Scientist: Let's work through a small two-helix binder. The target is NAD(P)H-hydrate epimerase from Planctomycetota, possibly just one domain of it: MPRIPANRIRVFDRDAGRLLDAQATSLYGIPGIVLMENAAAGAAEVAMEMVNHNSHIAILCGPGNNGGDGWAMARHLHNAGHEVWIASRTPPRKDSDAFTNAAIAERMGLVIRDAPDRLDNVDLIIDALFGTGLGRDVSGTLLDDIHLINTAGPPVLAVDLPSGMDADTGQPLGVAVRATATATFAGWKKGFLELEALRWTGDIHTIDIGAPLELHERLGSLLPAPQGHGRGD
The starting design is: MTKKELKDKFGELYKIDKKLWRKYLKYTYQIEDAEENGDSEEIINSLEEQREEVQKEIEKVEAKMREVAKQIKS
Where on the target does it sit?

Colleague: On a patch of helices and loops. The helical part includes the target's R14, D15, R18, L19, Q23, S26, L27, L215, R218 and L219; the loops add P63, R93, F130, L134, G135, R136 and S139. That mixes greasy side chains with several arginines. All of this is computed, not measured: the structures are models, and the effect of each substitution is inferred from how a structure prediction model scores the interface. Whether any design really binds is unknown.

Scientist: First design: W21L/Y29R/E48K. W21 and Y29 are on helix 1, E48 on helix 2. Is it an improvement in binding?

Colleague: No, a predicted regression, and the parent sequence stays. In the parent, W21 packs against the target's L19, A22, Q23 and S26, Y29 packs on R14 and R18 and hydrogen-bonds to D15, and E48 forms a salt bridge with R93. The variant has no reliable modelled pose, so its new contacts can't be read. One plausible factor is charge: Y29R and E48K each put a positive side chain where the parent faces target arginines. The three changes can't be separated.

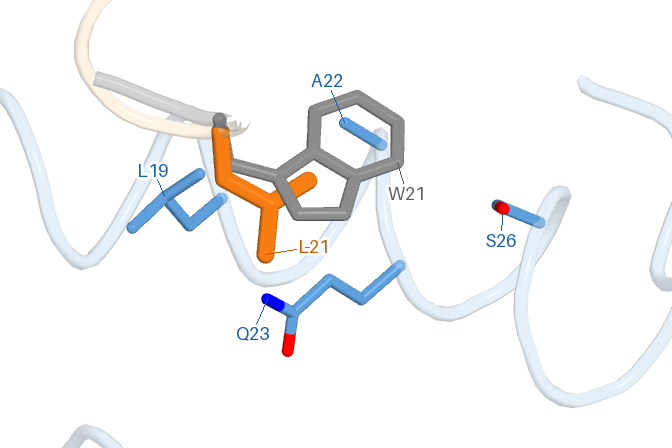
Close-up of W21L, with the variant laid onto the earlier design's pose: old side chain gray, new one orange, and target residues L19, A22, Q23 and S26 blue. These views use one predicted model apiece and draw its polar contacts as dashes; the text goes by what most predictions agree on, which may be fewer bonds.

Scientist: Next, Y14W/E36M, both on helix 1. Is it likely to gain or lose affinity?

Colleague: Likely to gain, by prediction, so this becomes the parent sequence. Y14 touches only the target's R218, whereas W14 reaches Q23, L215, R218 and L219. E36 makes little contact, but M36 packs on F130, L134 and R136. Larger or greasier side chains probably suit these surfaces better, though the pair shares the credit. Elsewhere, the binder's D17, E62 and R66 gain hydrogen bonds to Q23, L27 and S26, while E35 loses its salt bridge with R93.

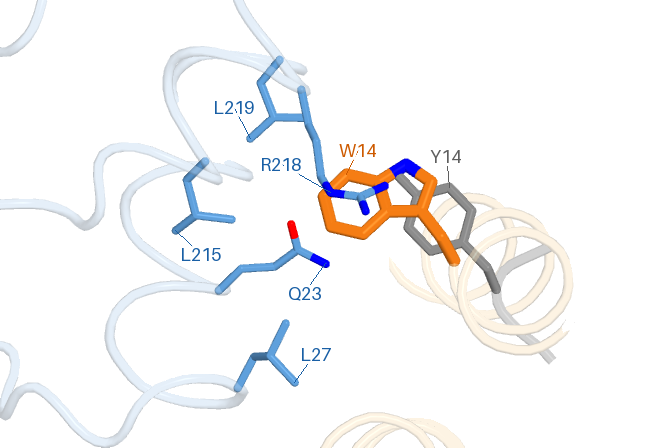
Close-up of Y14W with target residues Q23, L27, L215, R218 and L219.

Scientist: Now R66Y, near the end of helix 2. Would it hurt how the binder sticks to the target?

Colleague: Yes, it's predicted to hurt, and the parent sequence is kept. R66 hydrogen-bonds to the backbone of the target's S26 and L27; Y66 finds no lasting contact. E62 also loses contacts with S26 and L27, and W14 loses L219. Tyrosine lacks arginine's charge and long reach, which may be why it can't replace those bonds.

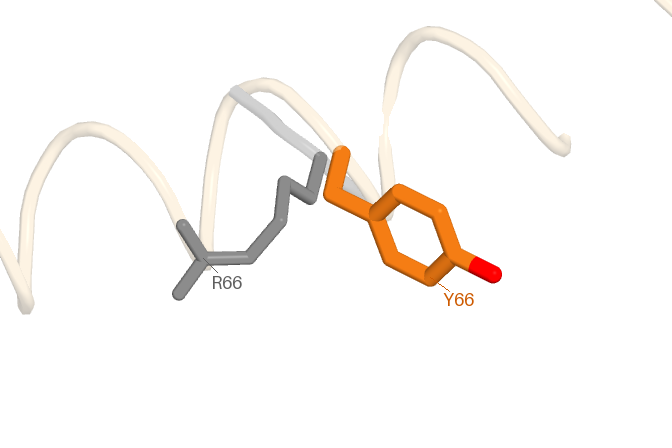
Close-up of R66Y, with the old binder laid onto the new pose and no target residue close enough to be drawn.

Scientist: What about N37Q/N45Y, one substitution on each helix? Does the binder become less sticky?

Colleague: No, about equally sticky in the prediction, so the parent sequence doesn't change. N37 hydrogen-bonds to the target's R136, and Q37 packs on that same arginine instead. Position 45 has no steady target contact before or after. Asparagine and glutamine are both polar and uncharged, so a small effect at 37 is unsurprising. R66 does lose its bond to the backbone of L27.

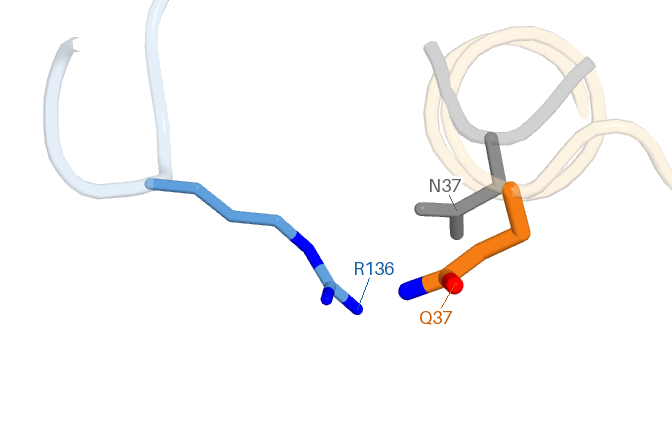
Close-up of N37Q, with the old binder laid onto the new pose and target residue R136.

Scientist: Then F10A/E62R, with F10 early on helix 1 and E62 on helix 2. Would that compromise the hold on the target?

Colleague: Yes, the predicted hold is weaker, and the parent sequence stands. F10 packs on the target's R218, and A10 is too small to keep a steady contact. E62 hydrogen-bonds to S26 and to the backbone of L27; R62 keeps only packing on L27 and sits near R218, a like charge. W14 loses Q23, L215 and R218 as well. E35 regains its salt bridge with R93, but that doesn't rescue the design. Repulsion at 62 may contribute, though the two substitutions aren't isolated.

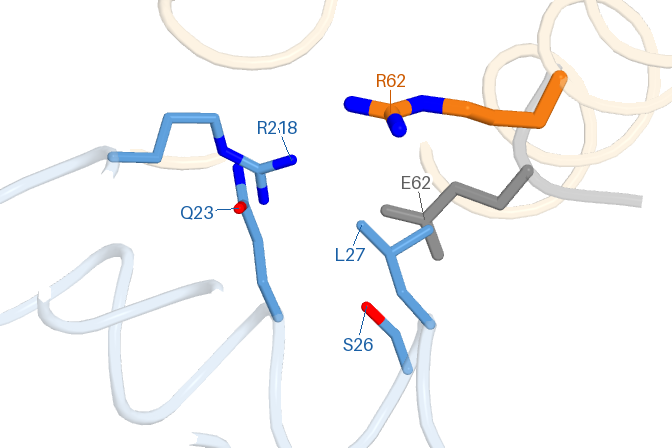
Close-up of E62R with target residues Q23, S26, L27 and R218.

Scientist: G11E, alone on helix 1. Would binding suffer?

Colleague: No, binding is predicted to improve, and this is the new parent sequence. G11 has no steady target contact, while E11 forms a salt bridge with R218. F10 stops packing on R218. Opposite charges probably account for the gain, and here there is no second substitution to share the credit.

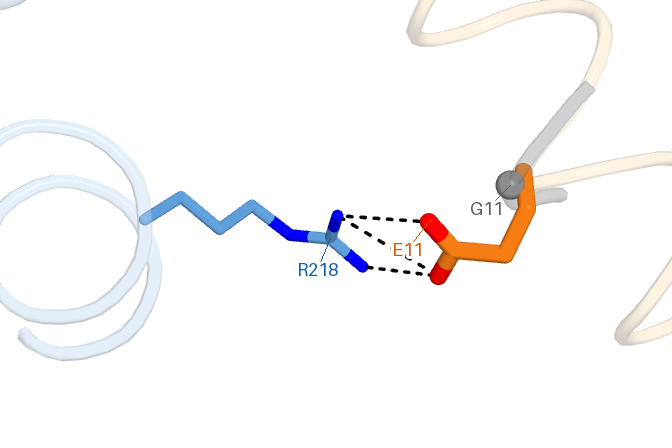
Close-up of G11E with target residue R218.

Scientist: W14R/D33Y/E62M changes two helix 1 positions and one on helix 2. Is it an improvement?

Colleague: No, a large predicted regression; the parent sequence is retained. W14 packs on the target's Q23, L27, L215 and R218, and R14 holds none of them steadily. D33 trades a salt bridge with R136 for packing by Y33. M62 keeps L27 but loses the contacts with S26. The pose shifts, and the E11–R218 salt bridge goes too. Putting a positive charge at 14, near R218, looks unfavorable, but the three effects are mixed.

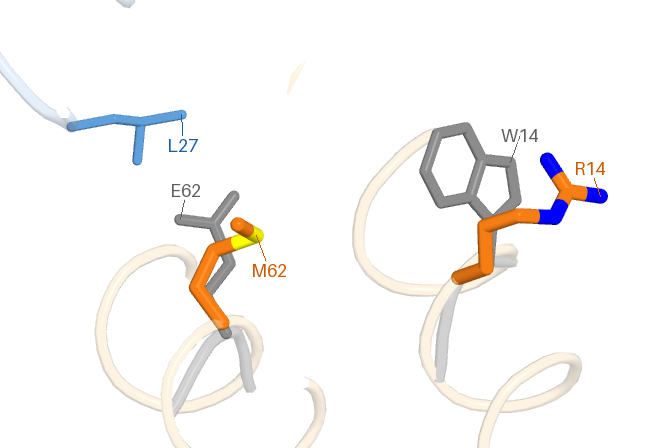
Close-up of W14R and E62M, with the old binder laid onto the new pose and target residue L27.

Scientist: D33L/E35R, close together on helix 1. Likely to gain or lose affinity?

Colleague: Likely to lose a good deal, according to the prediction, so it isn't carried forward. D33 has a salt bridge with the target's R136, and L33 has no steady contact. E35 only grazes R93; R35 packs on it, but with like charges close together. L25 loses D15 and L19, and Y29 loses R14. Both substitutions remove negative charge facing arginines, a likely problem whose shares can't be divided.

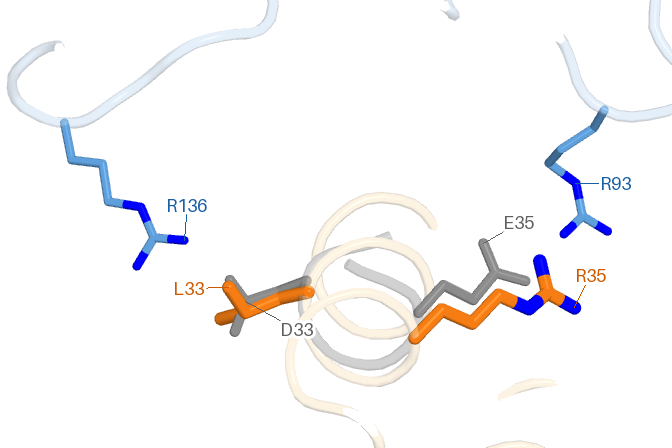
Close-up of E35R and D33L, with the old binder laid onto the new pose and target residues R93 and R136.

Scientist: L25Y/D33Y, also on helix 1. Would it hurt the binder's grip?

Colleague: Yes, it's predicted to hurt, and the parent sequence remains. L25 packs on the target's D15, R18 and L19; Y25 packs on R18 and A22. Y33 again packs on R136 in place of the salt bridge. The pose shifts, and Y29 loses R14 and its hydrogen bond to D15. New contacts at L19, G133 and R93 don't make up for this. The bulkier tyrosine at 25 may fit less well, but D33Y could be just as responsible.

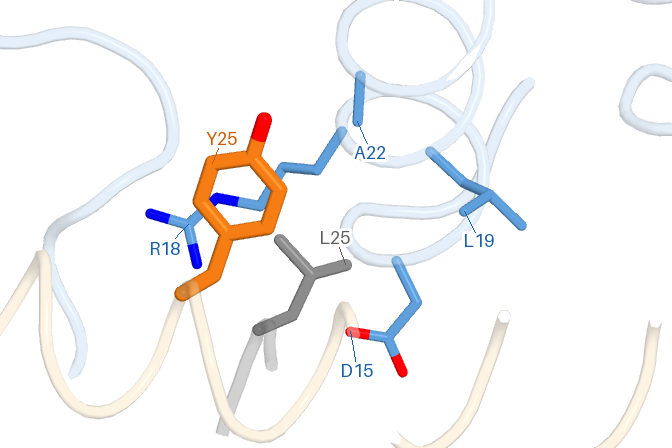
Close-up of L25Y with target residues D15, R18, L19 and A22.

Scientist: W21Y, by itself, in the middle of helix 1. Does the binder become less sticky?

Colleague: Yes, much less sticky by prediction, and the parent sequence holds its place. Yet Y21 still packs on the target's L19, A22 and Q23, and swaps packing on S26 for a hydrogen bond. The only other loss is L25's contact with L19. Tyrosine's smaller aromatic surface may matter, but the contacts don't explain so large a drop.

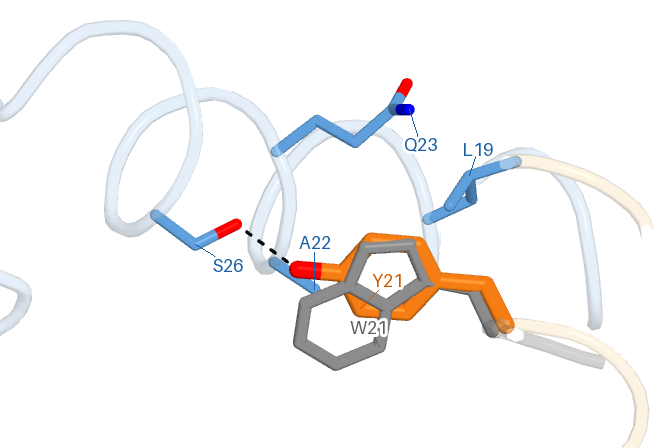
Close-up of W21Y with target residues L19, A22, Q23 and S26.

Scientist: E32F/D33T, neighbors on helix 1. Would they compromise the hold?

Colleague: Yes, severely, in the prediction; the parent sequence is unchanged. E32 has a salt bridge with the target's R18, and F32 has no steady contact. D33 has one with R136, which T33 only grazes. L25 and Y29 lose packing nearby. Losing two negative charges beside arginines is the likeliest reason, with no way to rank the two.

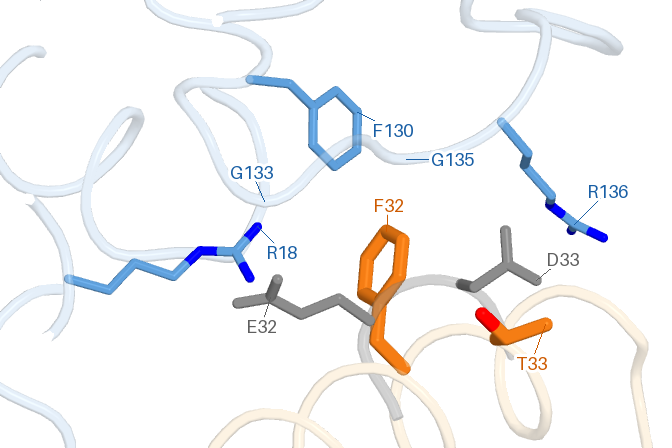
Close-up of E32F and D33T with target residues R18, F130, G133, G135 and R136.

Scientist: If F10K/E62D were made, one on each helix, would binding suffer?

Colleague: Yes, the model expects it to suffer badly, so the parent sequence stays. F10 barely meets the target's R218, and K10 has no steady contact. D62 keeps L27 but loses S26 and the hydrogen bonds. The pose shifts, and E11 loses its salt bridge with R218. Aspartate has E62's charge on a shorter side chain, so reach may matter there, but the lysine is a confounder.

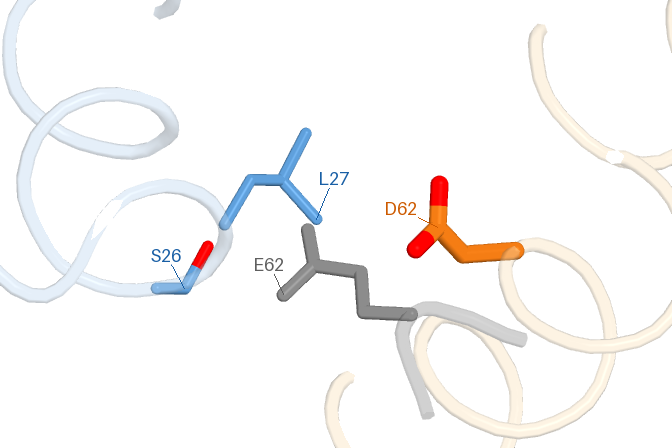
Close-up of E62D with target residues S26 and L27.

Scientist: F10Y/N37F, both on helix 1. Does this one improve binding?

Colleague: Yes, a predicted improvement, and it becomes the parent sequence. F37 packs on the target's L134, R136 and S139, where N37 barely touches R136. Y10 makes only glancing contact with L27, Y28 and R218. M36 adds P63 and L142, and D33 gains a hydrogen bond to the backbone of G135. The large aromatic at 37 is the more visible change, but the pair isn't separated.

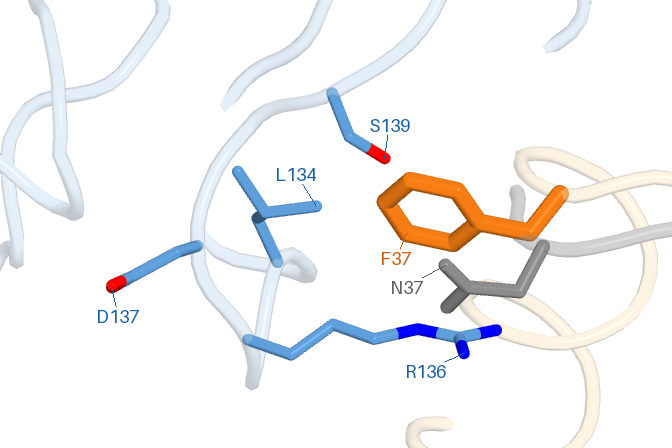
Close-up of N37F with target residues L134, R136, D137 and S139.

Scientist: A34I/E62D/M65Y, with A34 on helix 1 and the others on helix 2. Gain or lose affinity?

Colleague: Likely a large loss, by prediction, and the parent sequence is kept. D62 again keeps L27 and loses S26. M65 packs on L27, but Y65 has no steady contact, and neither does I34. E11 loses R218, and W14 loses Q23 and L215. The shorter acid at 62 may again fall short, though three substitutions share the blame.

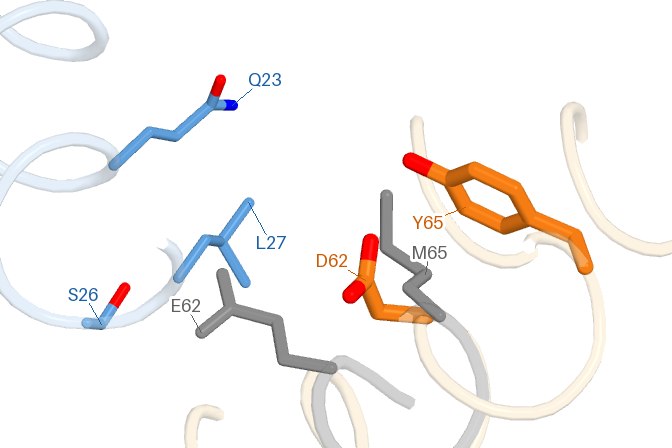
Close-up of E62D and M65Y with target residues Q23, S26 and L27.

Scientist: D33E/E49S/Q55N, the first on helix 1 and the others on helix 2. Would it hurt binding?

Colleague: No, it's predicted to help, and it replaces the parent sequence. E33 stays on the target's R136 and hydrogen-bonds to the backbone of G135 and R136, where D33 bonds only to G135. Positions 49 and 55 touch nothing steadily before or after. Y29 adds G133, E32 adds F130 and F37 adds L142, while E62 loses its bond to the backbone of L27. Glutamate keeps the charge with more reach, a reasonable but unisolated explanation.

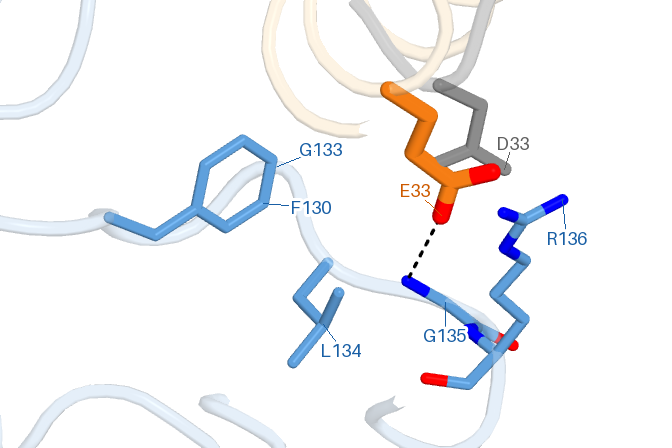
Close-up of D33E with target residues F130, G133, L134, G135 and R136.

Scientist: So which design ends up best?

Colleague: That last one, predicted to bind far better than the starting design: MTKKELKDKYEELWKIDKKLWRKYLKYTYQIEEAEMFGDSEEIINSLESQREEVNKEIEKVEAKMREVAKQIKS

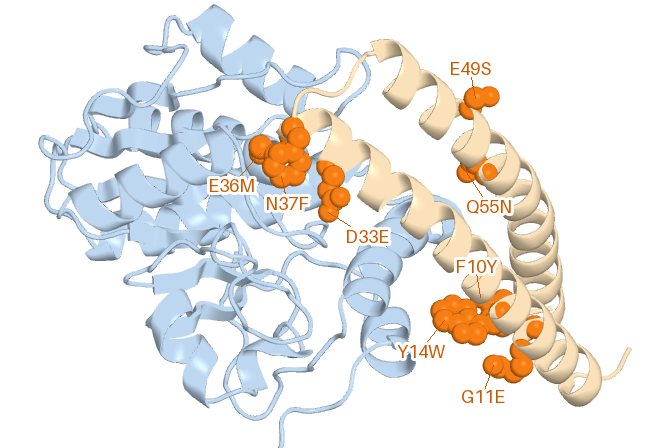
The whole final complex, target pale blue and binder pale orange, with side chains that differ from the start as orange spheres.

Scientist: What does this target want from a binder?

Colleague: The predictions favor a helix 1 with broad, greasy side chains between well-placed acids. Keep tryptophan at 21, since even tyrosine alone is costly. Tryptophan at 14, methionine at 36 and phenylalanine at 37 all appear in improved designs, though each arrives with a partner. Leucine at 25 looks worth keeping, with less certainty.

Match the target's arginines with acids. E11 facing R218 is the clearest case, because it was tested alone. E32 facing R18 and an acid at 33 facing R136 also look important: tyrosine, leucine and threonine at 33 all appear in losing designs, and glutamate in an improved one. Avoid adding positive charge near R93 or R218.

On helix 2, keep R66 for the backbone around S26, and E62 for S26 and L27. Arginine, methionine and aspartate at 62 all come with losses, but never alone, so that lesson is tentative.